# Mutating a nanobody against a Paracoccus AsnC family protein

The target was an AsnC family protein from Paracoccus, possibly a single domain of it. The site lay where a helix runs into a loop and a strand, and the binder was a nanobody (VHH).

Target sequence: MRPVFVQFRCVPGQTYAVADAIYEREIVSELYSTSGDYDLMAKVYIPEDEDVGHYLSENLFGIDGIMRTLTTMTFKAF

Starting nanobody: DVQLVESGGGLVQAGGSLRVSCAASGRLSKYIAMGWFRQAPGKEREFVAAITSRRGRTYYADSVKGRFTISRDSAKNTVYLQMNSLKPEDTAVYYCAAQDRGFFLSFEEADRVNYWGQGTQVTVSS

Predicted structure:
């Protein structure tokens, strides 16, 4: 499994509802509210045989209340 | 309160199959994930497989992918591990594991497991 990090900018007033929907998808091992340009940050595990973009679109990006996302791929854990 | 009871361990020849079961008692509504770890003599307990409660997502250690299948019977709150194409290196005590609400499964961290079963021995002869 491969971890990727996804940040979410949410419609004002909908951050907690989006966070609940993300959590309920059961693919996220960590989820935080954040300051700055984004409202949430998730650590997502993706099966090795899945396309990252398709997996995220299928499981996360259809959630109501998401305005935009930023996906950060990882290469090596220290 | 919470008890995890494993069954189905035993001795099997290499290439064979075995199914182990884990029945939970007590506070069934508390689980968000259940799964299996194993411990071979002289080694640390390692993750094998997990299944999430709501969506039934499955996760496997690389060493068992394609050979082992985790499943559940929601009516009985029982989790099964079907082990096919068994190898001598699969010999271990297999522990049922359960995680509470508010806790996501971490495949590398036994420390996040809230409840353990007593273990069931699986022995694969060459």
């Amino acid at each position: 499994m491969r971890p990727v990090f996804v940040q979410f900018r949410c419609v004002p007033g909908q951050t907690y509802a989006v966070a609940d929907a993300i959590y309920e998808r059961e693919i996220v091992s960590e989820l935080y509210s954040t300051s700055g340009d984004y409202d949430l940050m998730a650590k997502v595990y993706i099966p090795e045989d899945e396309d990252v973009g398709h997996y995220l679109s299928e499981n996360l990006f259809g959630i109501d209340g998401i305005m935009r996302t930023l996906t950060t791929m990882t290469f090596k854990a220290f | 309160d919470v008890q995890l009871v494993e069954s189905g361990g035993g001795l099997v020849q290499a290439g064979g199959s075995l199914r182990v079961s884990c029945a939970a008692s007590g506070r069934l509504s508390k689980y968000i994930a259940m799964g299996w770890f194993r411990q071979a003599p002289g080694k640390e307990r390692e993750f094998v497989a997990a299944i999430t409660s709501r969506r039934g997502r499955t996760y496997y250690a690389d060493s068992v992918k394609g050979r082992f299948t985790i499943s559940r019977d929601s009516a009985k709150n029982t989790v099964y591990l079907q082990m096919n194409s068994l190898k001598p290196e699969d010999t271990a005590v297999y522990y049922c594991a359960a995680q509470d609400r508010g806790f996501f499964l971490s495949f590398e961290e036994a420390d996040r497991v809230n409840y353990w079963g007593q273990g069931t021995q699986v022995t694969v002869s060459s």

Numbering is sequential along each chain rather than by an antibody scheme. All structures and outcomes here were computational predictions, not laboratory measurements.

Initially, the binder's CDR2 gathered around target E24 to I27, while its CDR3 reached target M1, Y23, V28 and S29. Each mutant was compared with the parent sequence, the best design up to that point. All mutations were in the binder, and target residues are marked as such.

## Mutant 1

S53->L/F104->P/E109->R/V113->I removed a phenylalanine that rested on target Y23, V28 and S29. S53 grazed target E26, and the other positions lacked steady contacts. Predicted binding was essentially unchanged, so the parent stayed. P104 lay against target E26 and F107 left target M1. New packing by F103 on target V28, and by L105 on target I27 and V28, may have compensated.

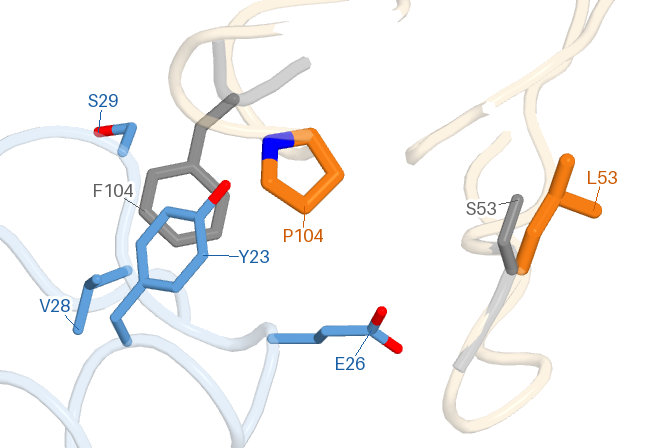
F104->P and S53->L near target Y23, E26, V28 and S29, with old side chains gray, new ones orange and target residues blue. In every panel, a dashed line is a polar contact in that particular model; only those that persist from model to model count as bonds in the text.

## Mutant 2

I32->G/R54->S/R57->S/F104->I replaced F104, two arginines and I32, which brushed target E26. R54 had formed a salt bridge with target E24. R57 had hydrogen-bonded to target N59 and the target R25 backbone while lying across target E26 and I27. The mutations were predicted to impair binding, and no reliable complex emerged. Serine was probably too short to replace either arginine.

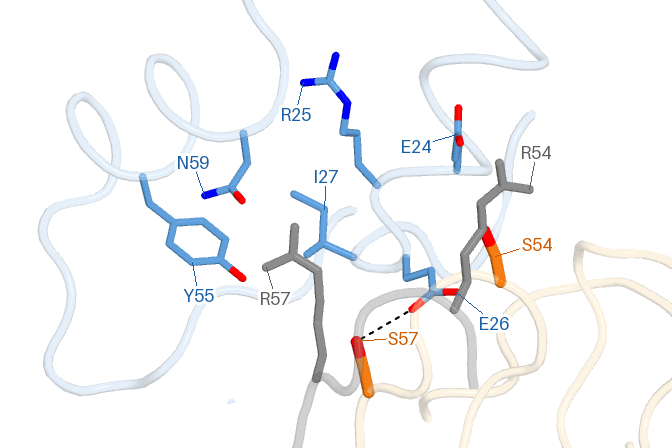
R57->S and R54->S beside target E24 to I27 and N59.

## Mutant 3

I32->V/R54->Q/R57->Y/F104->V revisited those positions and contacts with larger substitutes. This mutant was predicted to bind more weakly, and its placement was uncertain. Size alone apparently could not replace the arginines' charge and hydrogen bonding, although the other mutations may have contributed.

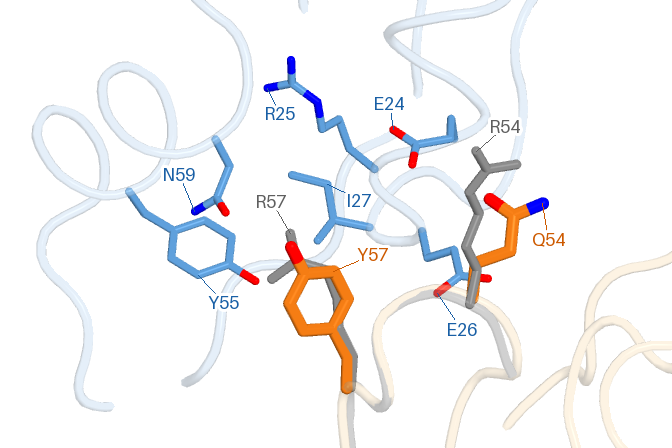
R57->Y and R54->Q overlaid on the parent pose near target E24 to I27 and N59.

## Mutant 4

T52->I/R55->T/G56->H/Y59->L altered CDR2 around target E26, to which T52, R55 and Y59 hydrogen-bonded and which G56 skimmed. R55 also paired with target E24, and Y59 touched target M1. The modelled interface deteriorated, leaving no dependable pose. Removing polar partners from this acidic patch was a plausible cause.

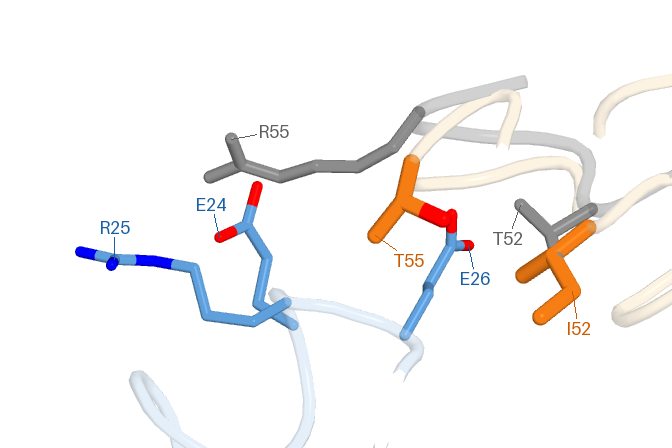
R55->T and T52->I overlaid on the parent pose beside target E24, R25 and E26.

## Mutant 5

I32->N/S53->W/Y59->W/F104->A changed two residues at the fringe of target E26, along with Y59, which touched target M1 and bonded to the target E26 backbone, and F104, which covered target Y23, V28 and S29. The combination was predicted to improve binding and became the parent sequence.

W59 spread over target M1, Y45 and P47, while N32 and W53 stayed peripheral and A104 made no steady contact. Y31 gained packing on target Y23 and E24, and F103 on target I27. R54 stopped packing on target E24, and F107 left target M1. The broader tryptophan ring and rearranged aromatic contacts may have helped, but no mutation was tested alone.

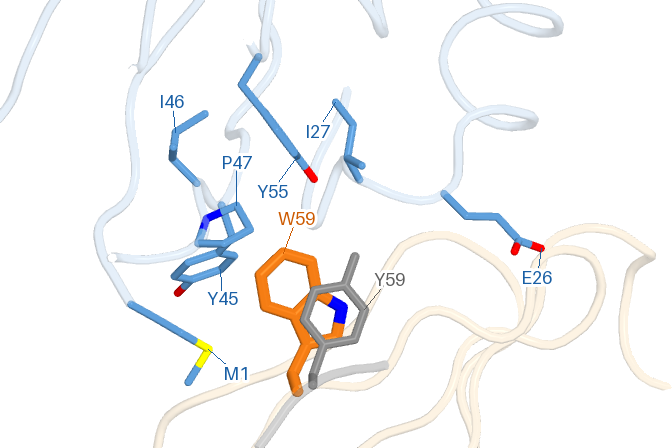
Y59->W near target M1, Y45, I46 and P47.

## Mutant 6

G56->P/R57->S/R101->Q/L105->Y affected G56 beside target E26, the hydrogen bonds of R57, and the packing of R101 on target Y23 and L105 on target M1 and Y45. Predicted binding fell sharply, with no credible pose. Besides the loss of R57, proline may have strained the CDR2 turn.

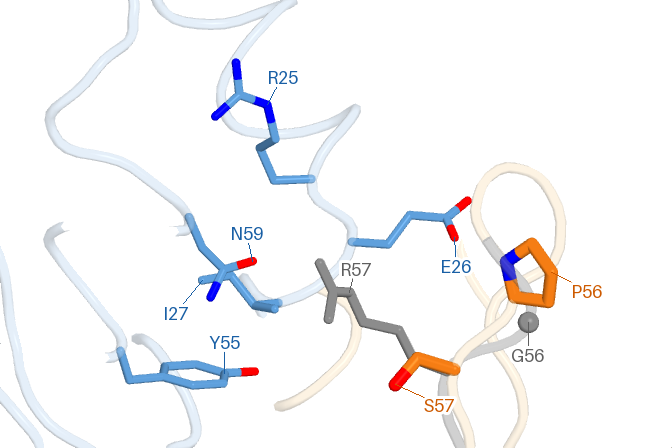
R57->S and G56->P overlaid on the parent pose near target R25, E26, I27 and N59.

## Mutant 7

Y31->K/F103->Y changed two aromatic residues. Y31 hydrogen-bonded to target D20 and packed on target D20, Y23 and E24. F103 covered target I27 to S29 and made a backbone hydrogen bond with the latter. The modelled interface deteriorated severely and could not be placed reliably. Lysine lacked a flat packing face, and the added hydroxyl at 103 may have suited its largely nonpolar surroundings poorly.

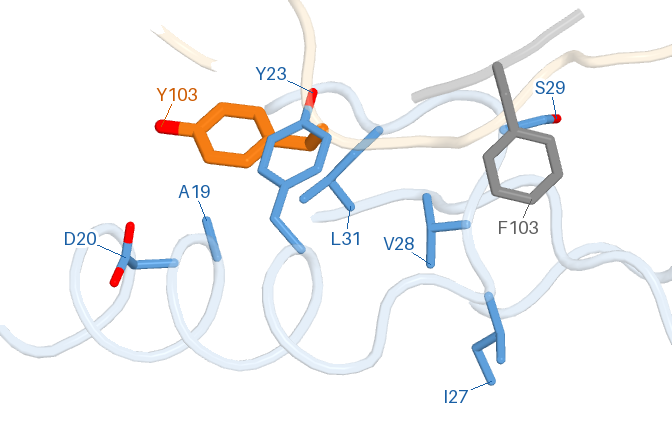
F103->Y overlaid on the parent pose near target Y23, I27, V28 and S29.

## Mutant 8

L105->P/E109->Y replaced the leucine on target M1 and Y45, and a glutamate that formed a salt bridge with target K43 and a hydrogen bond with target Y45. Weaker binding was predicted. P105 kept the leucine's partners, whereas Y109 only packed on target Y45. The lost polar bonds probably outweighed any relief from placing E109 near the like charge of target E30.

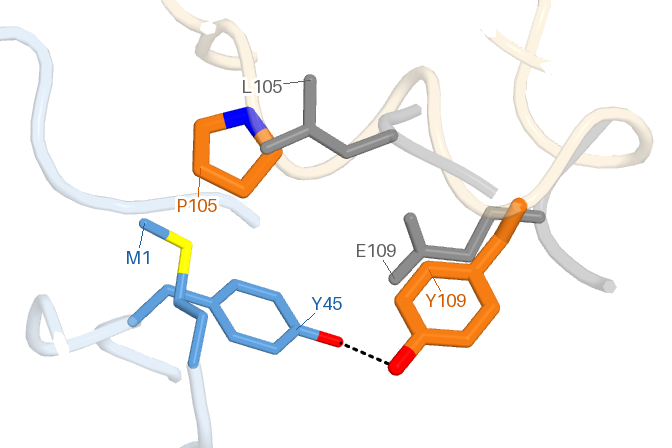
E109->Y and L105->P beside target M1 and Y45, with the parent overlaid on the new pose.

## Mutant 9

G102->L/E109->G removed the same glutamate and enlarged a glycine that skirted target Y23, V28 and S29. The pair was predicted to impair binding. L102 only grazed target S29, G109 had no steady contact, and L105 left target Y45. E108 took over the bonds to target K43 and Y45, and F107 reached target M1. This suggested that the site favored a carboxylate, but that the rearranged loop fitted less well.

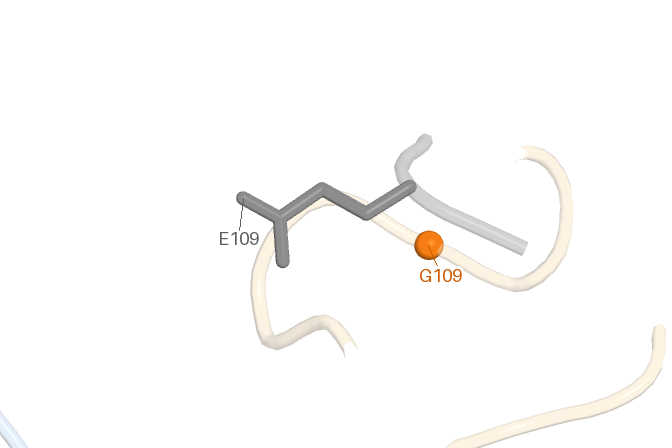
E109->G, with the parent overlaid on the new pose and no target residue close enough to draw.

## Mutant 10

Y31->H/R54->S/R57->S/W59->Y changed the rings on target Y23 and Y45, together with R57 and with R54, whose backbone bonded to target E26. The mutant was predicted to bind far more weakly and had no trustworthy pose. Smaller side chains at several contact points probably left too little support.

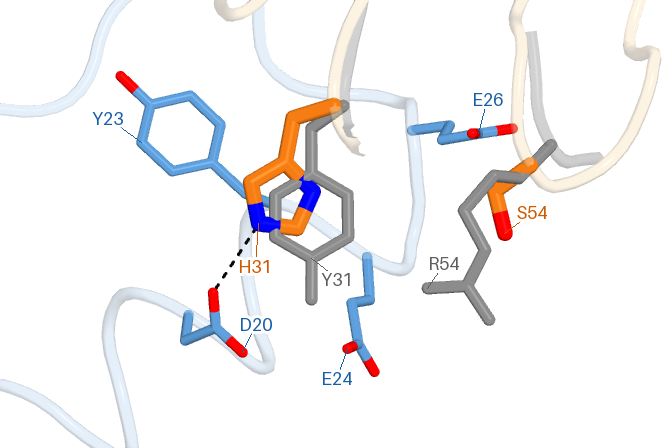
Y31->H and R54->S near target D20, Y23, E24 and E26.

## Mutant 11

N32->A/W53->L/W59->Y/E109->R altered two marginal neighbors of target E26, the tryptophan on target M1, Y45 and P47, and the partner of target K43. A large loss of binding was predicted, without a settled pose. Arginine at 109 could have repelled target K43. It had been tolerated in mutant 1, but E109 had no steady contact in that parent.

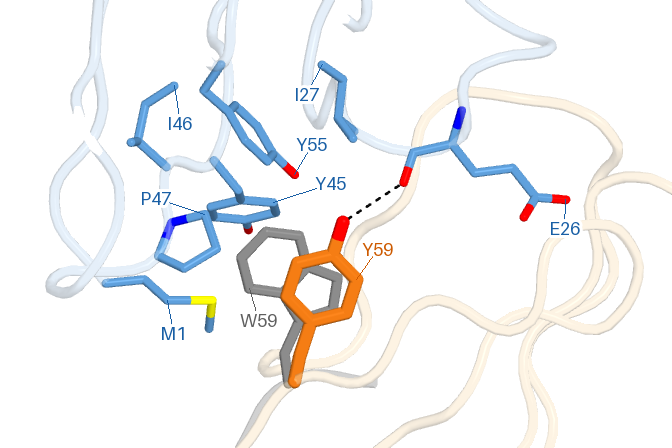
W59->Y near target M1, Y45, I46 and P47.

## Mutant 12

T52->I/F103->M replaced a hydrogen-bond partner of target E26 and the ring on target I27 to S29. The modelled interface deteriorated greatly, and no clear pose remained. Isoleucine lacked threonine's hydroxyl and methionine lacked a rigid ring, so either could have been responsible.

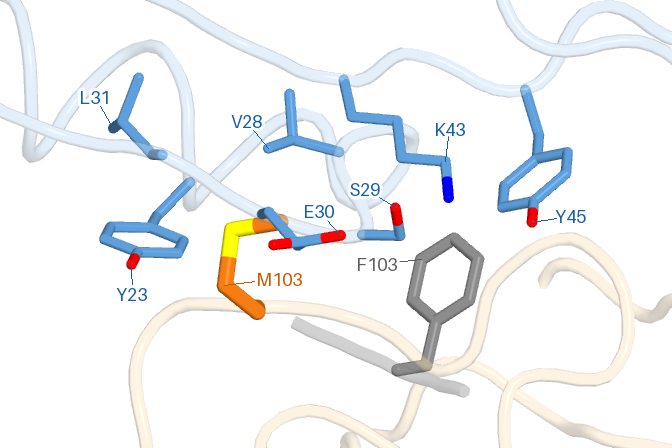
F103->M overlaid on the parent pose near target V28, S29 and Y45.

## Mutant 13

Y31->F/S106->L removed the hydroxyl from the tyrosine bonded to target D20 and enlarged a serine at the edge of target Y45. These changes were predicted to impair binding severely, and the complex was poorly defined. A lost hydrogen bond or crowding by leucine could have explained this.

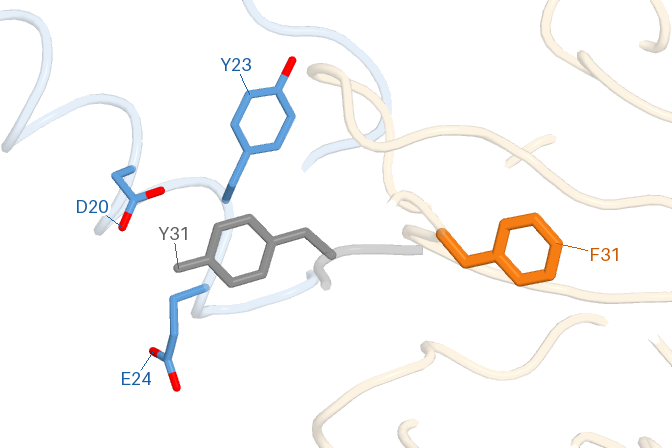
Y31->F overlaid on the parent pose beside target D20, Y23 and E24.

## Mutant 14

R57->G/G102->W removed the side chain linking target R25 and N59 and added bulk where glycine had skimmed target Y23, V28 and S29. Much weaker binding was predicted, with no convincing pose. Glycine could not supply the arginine's bonds, and tryptophan may have lacked room.

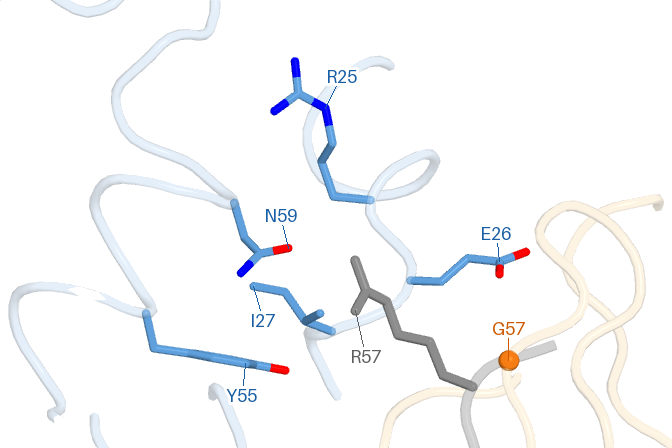
R57->G beside target R25, E26, I27 and N59.

## Mutant 15

K30->N/Y31->N/W53->R/R101->L changed both Y31 and R101, which packed on target Y23. K30 lightly touched target D20 and E26, and W53 brushed the latter. The modelled interface deteriorated markedly, leaving the placement unresolved. Weakened packing against the target helix was a likely contributor.

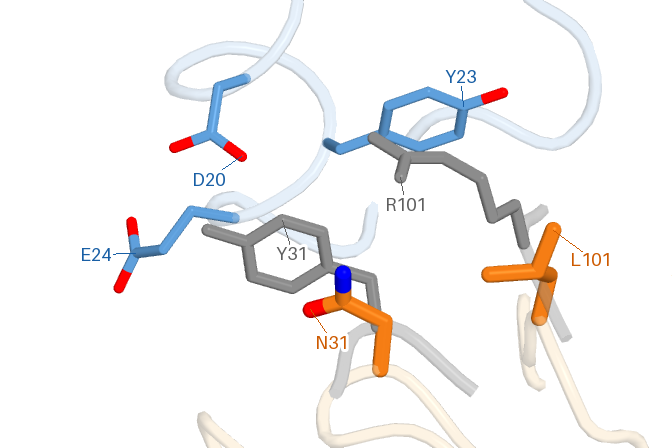
Y31->N and R101->L near target D20, Y23 and E24.

## Mutant 16

R55->E/F103->M reversed the charge paired with target E24 and replaced the ring on target I27 to S29. The mutant was predicted to bind much more weakly, and no reliable pose was found. Glutamate probably faced repulsion from target E24 and E26, though methionine at 103 could also have been costly.

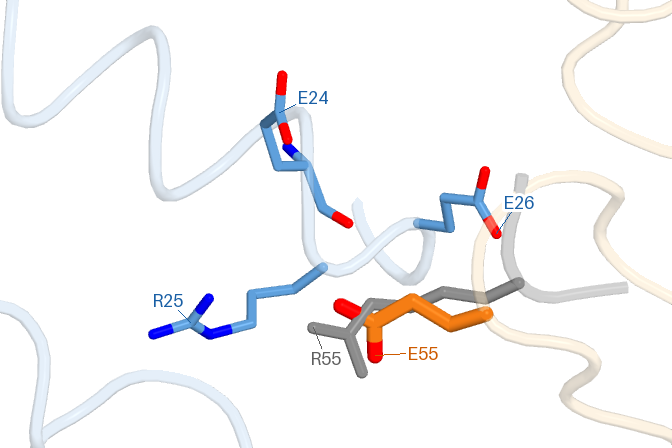
R55->E beside target E24, R25 and E26.

## Mutant 17

K30->P/A33->S changed a lysine that grazed target D20 and E26 and an alanine with no steady contact. Tighter binding was predicted, and this mutant became the parent sequence. P30 only brushed target E26, and S33 stayed off the interface. Contacts did not explain the gain, though proline may have stiffened CDR1.

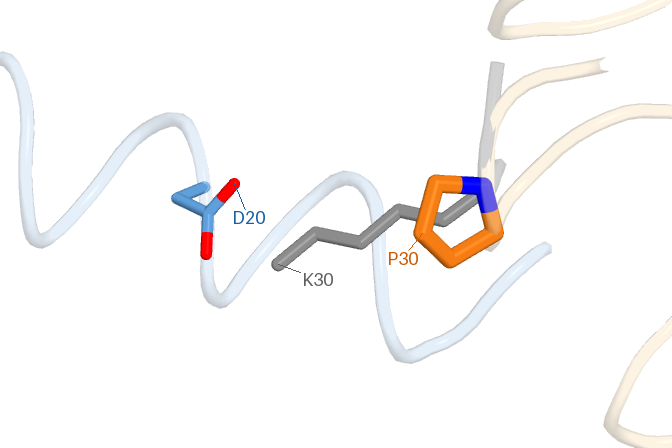
K30->P near target D20.

## Mutant 18

Q99->L/F107->N altered CDR3, where Q99 lightly touched target S29 and F107 had no steady partner. The modelled interface improved, and both mutations were carried forward. Neither new residue made a steady target contact, so the benefit may have arisen indirectly, through loop shape.

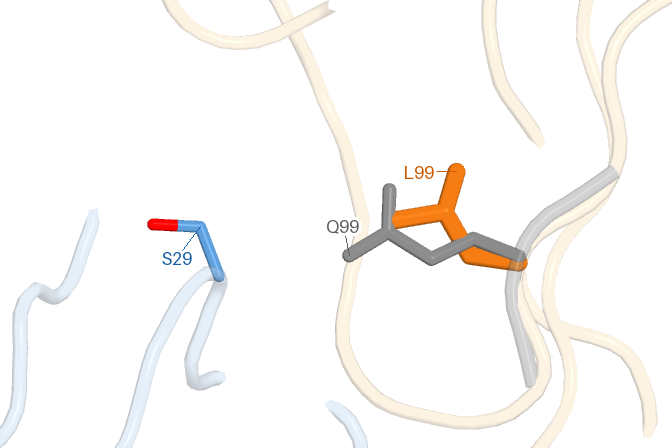
Q99->L near target S29.

## Mutant 19

Y31->N/R57->K replaced the tyrosine, which now packed on target Y23 and E24 without bonding to target D20, and the arginine bonded to target R25 and N59. The pair was predicted to impair binding. N31 kept only target E24, and K57 kept only its packing on target I27. R55 lost its salt bridge to target E24, although W59 regained target M1. Positive charge alone apparently did not reproduce arginine's hydrogen bonding, but the missing ring may also have mattered.

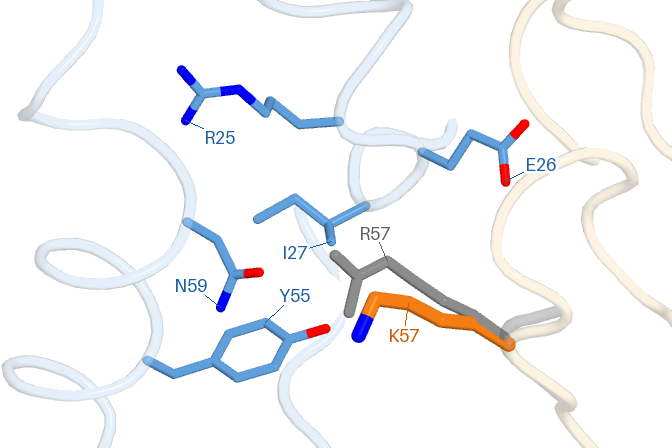
R57->K beside target R25, E26, I27 and N59.

## The final design and what the target favored

Mutant 18 was the best design, with a confidently modelled interface and far tighter predicted binding than the start. It carried K30->P/I32->N/A33->S/S53->W/Y59->W/Q99->L/F104->A/F107->N.

Final nanobody: DVQLVESGGGLVQAGGSLRVSCAASGRLSPYNSMGWFRQAPGKEREFVAAITWRRGRTWYADSVKGRFTISRDSAKNTVYLQMNSLKPEDTAVYYCAALDRGFALSNEEADRVNYWGQGTQVTVSS

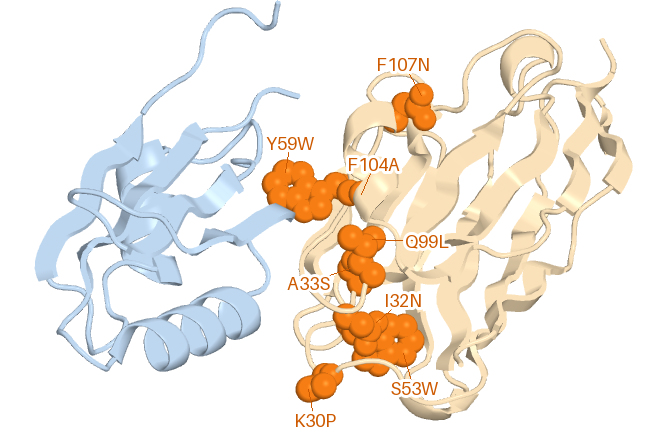
The final complex, with the target pale blue, the binder pale orange and side chains differing from the start as orange spheres.

The predictions favored a polar CDR2 around target E24 to I27, with a hydroxyl at T52, a backbone bond from R54, and arginines at 55 and 57. Aromatic packing flanked it: Y31 on target Y23 and E24, F103 on target I27 to S29 and Y45, and W59 on target Y45 to P47. L105 added nonpolar contact with target M1 and Y45. Complementary charges completed the site, pairing E109 with target K43, and R101, R112 and framework K65 with target D20, E30 and E48, respectively.

Because mutations always came in groups, individual preferences remained inferences. The predictions favored keeping the CDR2 arginines, T52, Y31, F103 and an acid facing target K43, while avoiding negative charge at 55 and bulk at 56 or 102. Peripheral positions such as 30, 33, 99 and 107 appeared the safest to vary.